The target was a bacterial oxidized purine nucleoside triphosphate hydrolase: MNIKEYELRLVEPPRQVTITLLLRDHEILLAMKKRGFGSGKWNGVGGKAGQNETVLEAAVRETQEEICVVPKDLQHVGLITFYHPYSHDGQGFNQQVSVYLSRDWQGEPQETEEMRPQWFDLDAIPYHVMWWDDEIWLPLVLSGKKVLAAFMFDENEKIIDQIVEPVVDLN

The starting binder was an antibody Fv: VH: QVQLVQSGAEVKKPGASVKVSCKASGYTSTLYFINWVRQAPGQGLEWMGDIVIFLGTTQYDKKFQGRVTMTRDTSISTAYMELSRLRSDDTAVYYCARENILDDSPTGMDVWGQGTTVTVSS VL: DIQMTQSPSFLSASVGDRVTITCRASQGVSNKLAWYQQKPEKAPKRLIYAASNLASGVPSRFSGSGSGTEFTLTISSLQPEDFATYYCQQSHGSTYTFGQGTKLEIK

This is the structural model for those sequences.
């Protein structure tokens, strides 16, 4: 089964999730989760959108909560869907991630009890300690492109299909 | 059209407080800042602080820390600036100005209220 | 606090002149600088954001340049409606600050 075939079977929208990436000069801000599931990997800041907020509102809230920063100029640069058709007793588990960039913000990034932010040179992004898909789409975003993508996984969390499409507009 | 409409002129005595309102219309999102900027007669612009409407968080210029309080009521799209322990050199026009944080919009104070004249005299 | 100093404080010019106003920051502000125009009894109007970007609806005779500590507002051919007071404003620091203003009058 490929992504296009799976999409025809879907009856529920994917879970909405945000990632926000701060950029300055020649650096990108990544954050490491200090404990629990996903610790030891660098990622953008973000999380699940709540029922009573828009995806953009969630991006602002999560960025403030995780690193004490309020972004001023959020740019929607990626829409990335992760399909897990074999999870939850074959019901599937799907997430749609909205990726934002910000070059201007209120406040300074701060370490919290949950997250440790760190600036990385754009030429030295630590892909080997990030989620493996990041090295597929993040370079496109950093080159000034917008990305529409999907990745599909088997029951062992191994990729079995992908679509990655640079686009002019995510509308 | 986005508009900011401020409350009317105020005359106060030294030691009193003033609360200026700033109502936004033509805009349904709460993803913006309201900046408060004042201008004494014949003088330049002076930034006082801001409030993030969605979050309710504030930042104040050091000069006003301890005397200014900025609040908002999102249910009526209105921001407030209260200045306490007024003195004669607080006589000024007080402006509110929007700073949008939404979706690739140009940053900065793009929409200004008409101003509220506050006169402090004994 | 980041102090912003404008030069000149007062400028007299004729319609059609090229006018240049400068703004100096006490420390680097990157491109986090805006220019505003204010006419008597009116609220300020944003002309330039991020040092060099023209705001929507602003005539192309206005332009901004500079980065770091030195910034310039230029009016390429002065028009009668351009006689006003001009302010720079930084947004790099934790607090915003304005320059003291440049009053532009007709000669």
């Amino acid at each position: 089964m490929n992504i296009k075939e799976y999409e025809l079977r879907l009856v529920e929208p994917p879970r909405q999730v945000t990632i926000t990436l701060l950029l300055r000069d020649h650096e990108i801000l990544l954050a490491m989760k200090k404990r629990g599931f996903g610790s030891g990997k660098w990622n953008g800041v973000g999380g699940k959108a709540g029922q009573n907020e828009t995806v953009l509102e969630a991006a602002v809230r999560e960025t403030q909560e995780e690193i004490c920063v309020v972004p001023k100029d959020l740019q929607h640069v990626g829409l990335i869907t992760f399909y897990h058709p074999y999870s939850h007793d074959g019901q599937g588990f799907n997430q749609q991630v909205s990726v934002y960039l910000s070059r201007d913000w209120q406040g300074e990034p701060q370490e919290t009890e949950e997250m440790r932010p760190q600036w990385f040179d754009l030429d030295a992004i630590p892909y080997h300690v990030m989620w493996w898909d990041d090295e597929i789409w993040l370079p496109l975003v950093l080159s000034g492109k917008k990305v529409l993508a999907a990745f599909m996984f088997d029951e062992n969390e191994k990729i079995i299909d992908q679509i990655v499409e640079p686009v002019v507009d995510l509308n | 059209q986005v508009q900011l409409v401020q409350s009317g002129a105020e005359v106060k005595k030294p030691g009193a407080s003033v609360k200026v309102s700033c109502k936004a219309s033509g805009y349904t999102s709460t993803l913006y800042f309201i900046n408060w900027v004042r201008q004494a007669p014949g003088q330049g612009l002076e930034w006082m602080g801001d409030i993030v409407i969605f979050l309710g968080t504030t930042q104040y210029d050091k000069k006003f820390q301890g005397r200014v309080t900025m609040t908002r009521d999102t249910s009526i799209s209105t921001a407030y600036m209260e200045l306490s322990r007024l003195r004669s050199d607080d006589t000024a026009v007080y402006y509110c100005a929007r700073e949008n944080i939404l979706d690739d919009s140009p940053t900065g104070m793009d929409v200004w209220g008409q101003g509220t004249t506050v006169t402090v005299s004994s | 606090d980041i102090q912003m100093t404008q030069s000149p404080s007062f400028l007299s010019a004729s319609v059609g002149d090229r006018v240049t106003i400068t703004c100096r920051a006490s420390q680097g502000v990157s491109n986090k600088l805006a220019w505003y125009q204010q006419k008597p009894e009116k609220a300020p109007k944003r002309l330039i954001y991020a040092a060099s970007n023209l705001a929507s609806g602003v005539p192309s005779r206005f332009s901004g340049s500079g980065s770091g500590t030195e910034f310039t507002l230029t009016i390429s051919s002065l028009q009668p409606e351009d006689f006003a007071t001009y302010y720079c404003q930084q947004s790099h620091g934790s607090t915003y600050t304005f320059g003291q203003g440049t009053k532009l009058e007709i000669k």

The site centered on a target strand running from V70 to Q75, flanked by a helical face (L56, E57, V60, Q64) and another strand (R103 to Q106). All structures and outcomes here were predicted by computation rather than measured, and real binding may differ. Binder residues are marked VH or VL and numbered sequentially along each chain; unmarked residues belong to the target.

The first variant changed K to Y at VL position 32, in CDR-L1, and ranked far lower than the start. The lysine had hydrogen-bonded to the R103 backbone and rested against D104. With tyrosine, the complex could not be modelled reliably, so the start remained the incumbent, the best design so far.

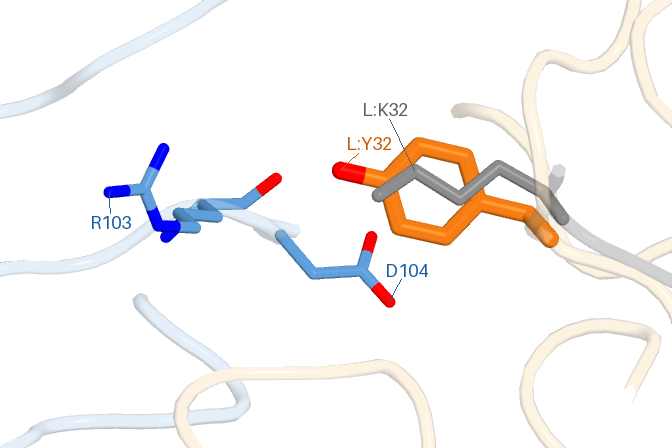
VL K32 (gray) and its replacement Y (orange) near target R103 and D104 (blue), with the variant laid onto the earlier pose. Only one of the repeated predictions is pictured each time, with dashes for its possible hydrogen bonds; the text goes by what most predictions agree on, which may be fewer bonds.

Swapping L to T at VH position 102, in CDR-H3, was computed to be favorable. Leucine had only grazed L56, whereas threonine formed a backbone-to-backbone hydrogen bond with L74. A small, beta-branched residue may have helped the loop lie along the target strand. This variant became the incumbent.

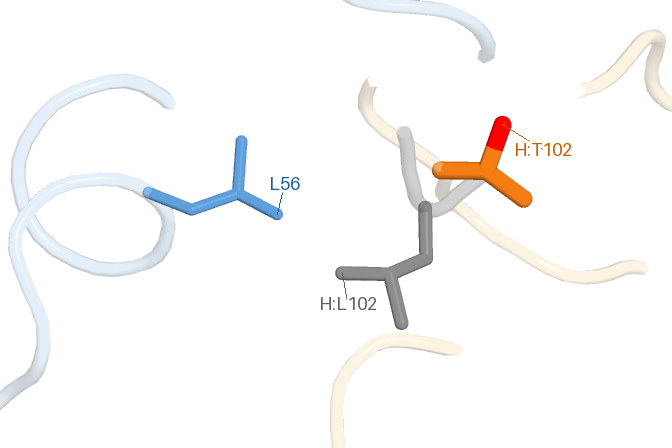
L to T at VH position 102, beside L56.

On this background, K to Y at VL position 32 left the ranking about the same. Tyrosine gave up the R103 bond, hydrogen-bonded to D73 and lay against D73 and D104. VL G93 and VL S94 gained hydrogen bonds, while VH F33 lost contact with V70. Gains and losses apparently balanced, and the swap was not kept.

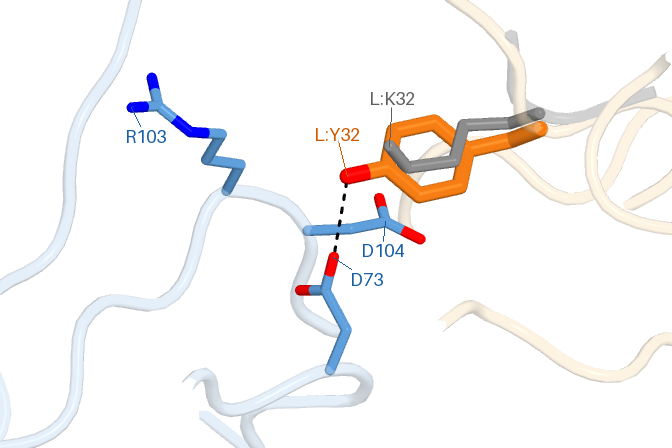
K to Y at VL position 32 near D73, R103 and D104, with the old binder laid onto the new pose.

For I to W at VH position 101, the predicted effect was strongly negative. Isoleucine had lightly touched V60, V70, P71, K72 and L74, between helix and strand. The variant had no dependable binding geometry, perhaps because that space could not hold an indole ring.

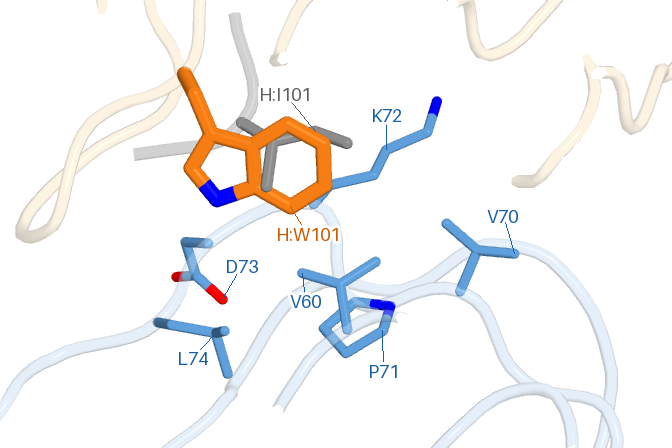
I to W at VH position 101, among V60 and V70 through L74.

Another variant combined D to E at VH position 50, I to Q at VH position 101 and Y to L at VL position 96. It was expected to be a much weaker binder. In the incumbent, VH D50 hydrogen-bonded to Q106, VL Y96 hydrogen-bonded to K72, and VH I101 sat in largely nonpolar surroundings. No trustworthy complex emerged, and the swaps' effects could not be separated.

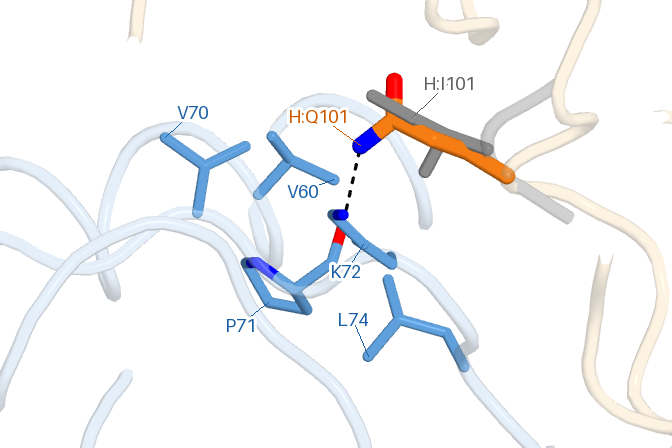
I to Q at VH position 101, near V60, V70, P71, K72 and L74.

Changing N to S at VH position 100, D to G at VH position 103 and S to Y at VL position 91 gave a variant that ranked far lower. Previously, VH N100 brushed K72, while the backbones of VH D103 and VL S91 bonded to L74 and K72, respectively. The variant's placement was uncertain. Glycine may have loosened CDR-H3, but it was not tested alone.

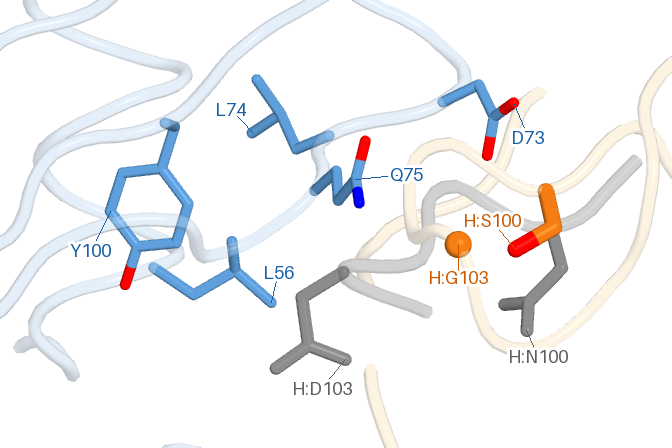
D to G at VH position 103 and N to S at VH position 100, near target L56, D73, L74, Q75 and Y100.

With F to Y at VH position 54, in CDR-H2, the design was expected to be a much stronger binder. The ring still lay against E57, but now also contacted E53 and hydrogen-bonded to it. Elsewhere, VH T30 gained a hydrogen bond to E57, and VH I101 settled against K72. The added hydroxyl probably suited this acidic patch by supplying a donor without sacrificing ring contact. The swap was carried forward.

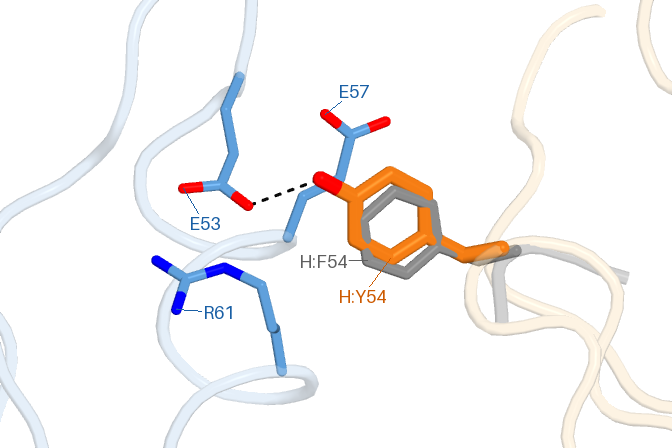
F to Y at VH position 54, with E53, E57 and R61.

In the new incumbent, K to Y at VL position 32 was computed to be unfavorable. Here lysine had a salt bridge to D104 as well as its R103 bond, and tyrosine traded both for a bond to D73. Some contacts formed elsewhere, but VH T30 lost its E57 bond, and VH L55 and VH I101 eased off V60. Those losses may have outweighed the gains, and lysine stayed.

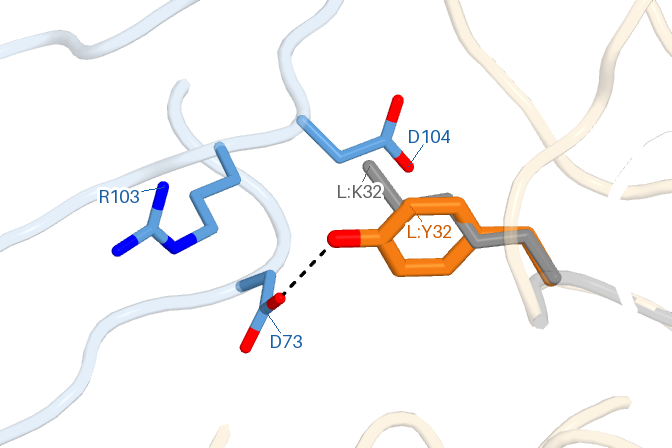
K to Y at VL position 32 beside D73, R103 and D104, with the old binder superimposed on the new pose.

Pairing T to N at VH position 30 with T to F at VH position 102 had a large negative predicted effect. The first position lost its hydrogen bond to E57, and the second its backbone bonds to K72 and L74, leaving only glancing contacts. VH I101 and VH P106 also lost packing. Either swap could have been responsible.

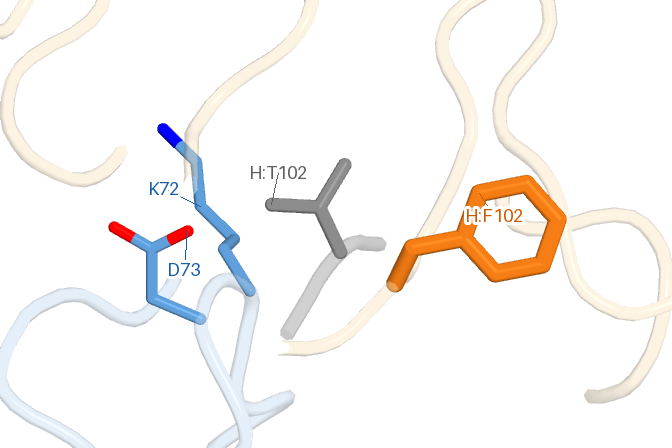
T to F at VH position 102, beside K72 and D73.

A variant carrying V to L at VH position 52 and H to K at VL position 92 ranked higher and became the incumbent. Valine had pressed against V70, whereas leucine only skimmed V60 and V70. Lysine lightly touched K72 and D104, where histidine had made no lasting contact. The VL G93 backbone gained a bond to K72, while VH I101 lost its packing there. These mixed changes did not clearly explain the improvement.

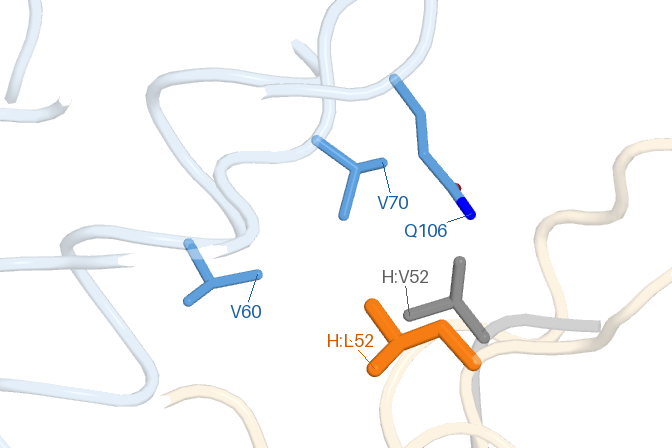
V to L at VH position 52, near V60, V70 and Q106.

Together, I to D at VH position 101 and G to D at VL position 93 were computed to be highly unfavorable. Isoleucine had rested on V60, and the glycine backbone had bonded to K72 and D104. The variant could not be placed with confidence. Burying one carboxylate and bringing another near D104 were both plausible costs.

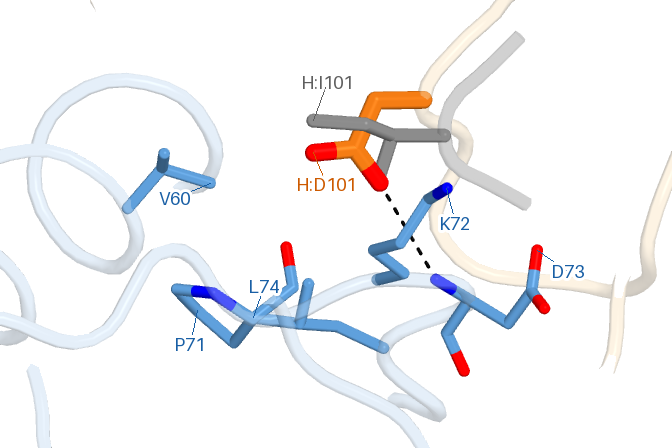
I to D at VH position 101, among V60 and P71 through L74.

Trimming Y to A at VL position 96, in CDR-L3, made little predicted difference. The tyrosine's hydrogen bond and packing with K72 disappeared, as did the backbone bond between VH T102 and K72. These contacts seemed dispensable here, though the incumbent kept its tyrosine.

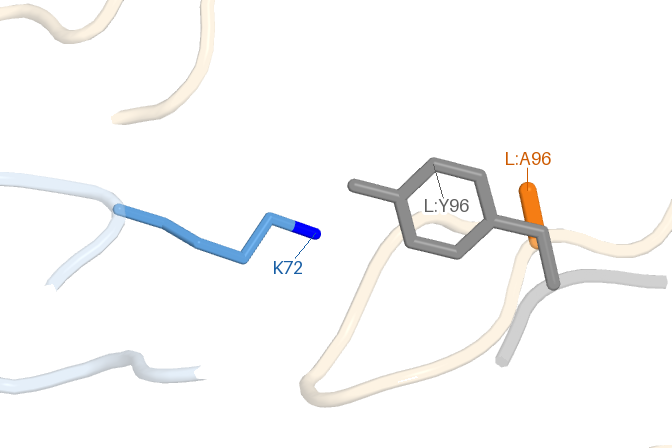
Y to A at VL position 96, beside K72.

After L to N at VH position 31, in CDR-H1, the design ranked far lower. Leucine had covered L56, E57 and V60. The variant adopted a different pose, with asparagine bonding to the backbones of E7, L8 and L10. This suggested that the nonpolar contact had helped anchor the binder on the helix.

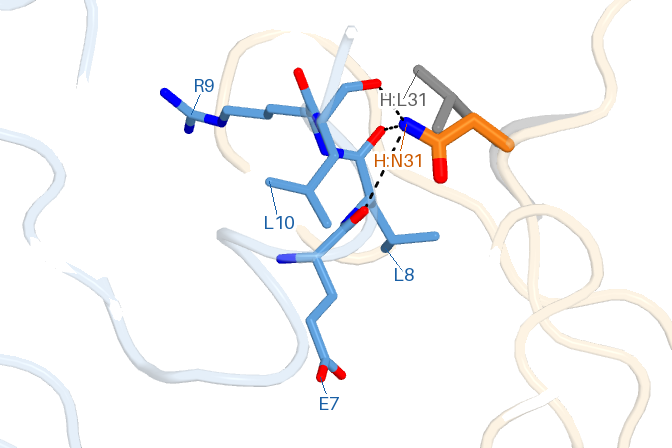
L to N at VH position 31 near E7 through L10, with the old binder laid onto the new pose.

Combining S to H at VH position 29, K to Y at VL position 32 and S to Y at VL position 91 had a positive predicted effect, and all three were kept. VH H29 grazed E57, where serine had made no stable contact. VL Y32 retained the D104 contact and added packing and a hydrogen bond with D73, while VL Y91 preserved the backbone bond to K72. VH L52 closed onto V70 and VH P106 onto D73, although VH T102 lost its backbone bonds. No single swap could take the credit.

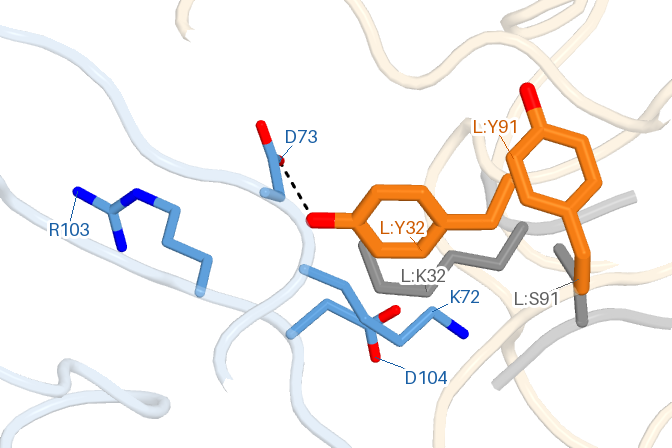
K to Y at VL position 32 and S to Y at VL position 91, with K72, D73, R103 and D104.

That variant was the best overall, ranking far above the start with a confidently predicted interface: VH: QVQLVQSGAEVKKPGASVKVSCKASGYTHTLYFINWVRQAPGQGLEWMGDILIYLGTTQYDKKFQGRVTMTRDTSISTAYMELSRLRSDDTAVYYCARENITDDSPTGMDVWGQGTTVTVSS VL: DIQMTQSPSFLSASVGDRVTITCRASQGVSNYLAWYQQKPEKAPKRLIYAASNLASGVPSRFSGSGSGTEFTLTISSLQPEDFATYYCQQYKGSTYTFGQGTKLEIK

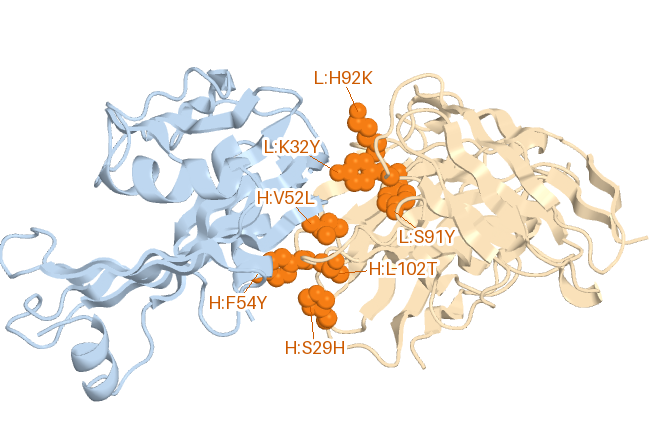
The final complex, with the target pale blue, the binder pale orange and side chains that differ from the start as orange spheres.

Against this target, the predictions favored aliphatic side chains near V60, namely leucine at VH 31 and isoleucine at VH 101, and a hydrogen-bonding tyrosine at VH 54 facing E53 and E57. They preferred compact threonine to leucine at VH 102. Across the strands, the interface rested on aromatic VH F33, nonpolar VH L52, a hydrogen bond from VH D50 to Q106, and CDR-L3 backbone bonds to K72 and D104. The value of tyrosine at VL 32 depended on the surrounding sequence, while VL 96 tolerated alanine. The predictions disfavored asparagine at VH 31, tryptophan at VH 101, and the combinations that put polar residues at VH 101, phenylalanine at VH 102 or glycine at VH 103.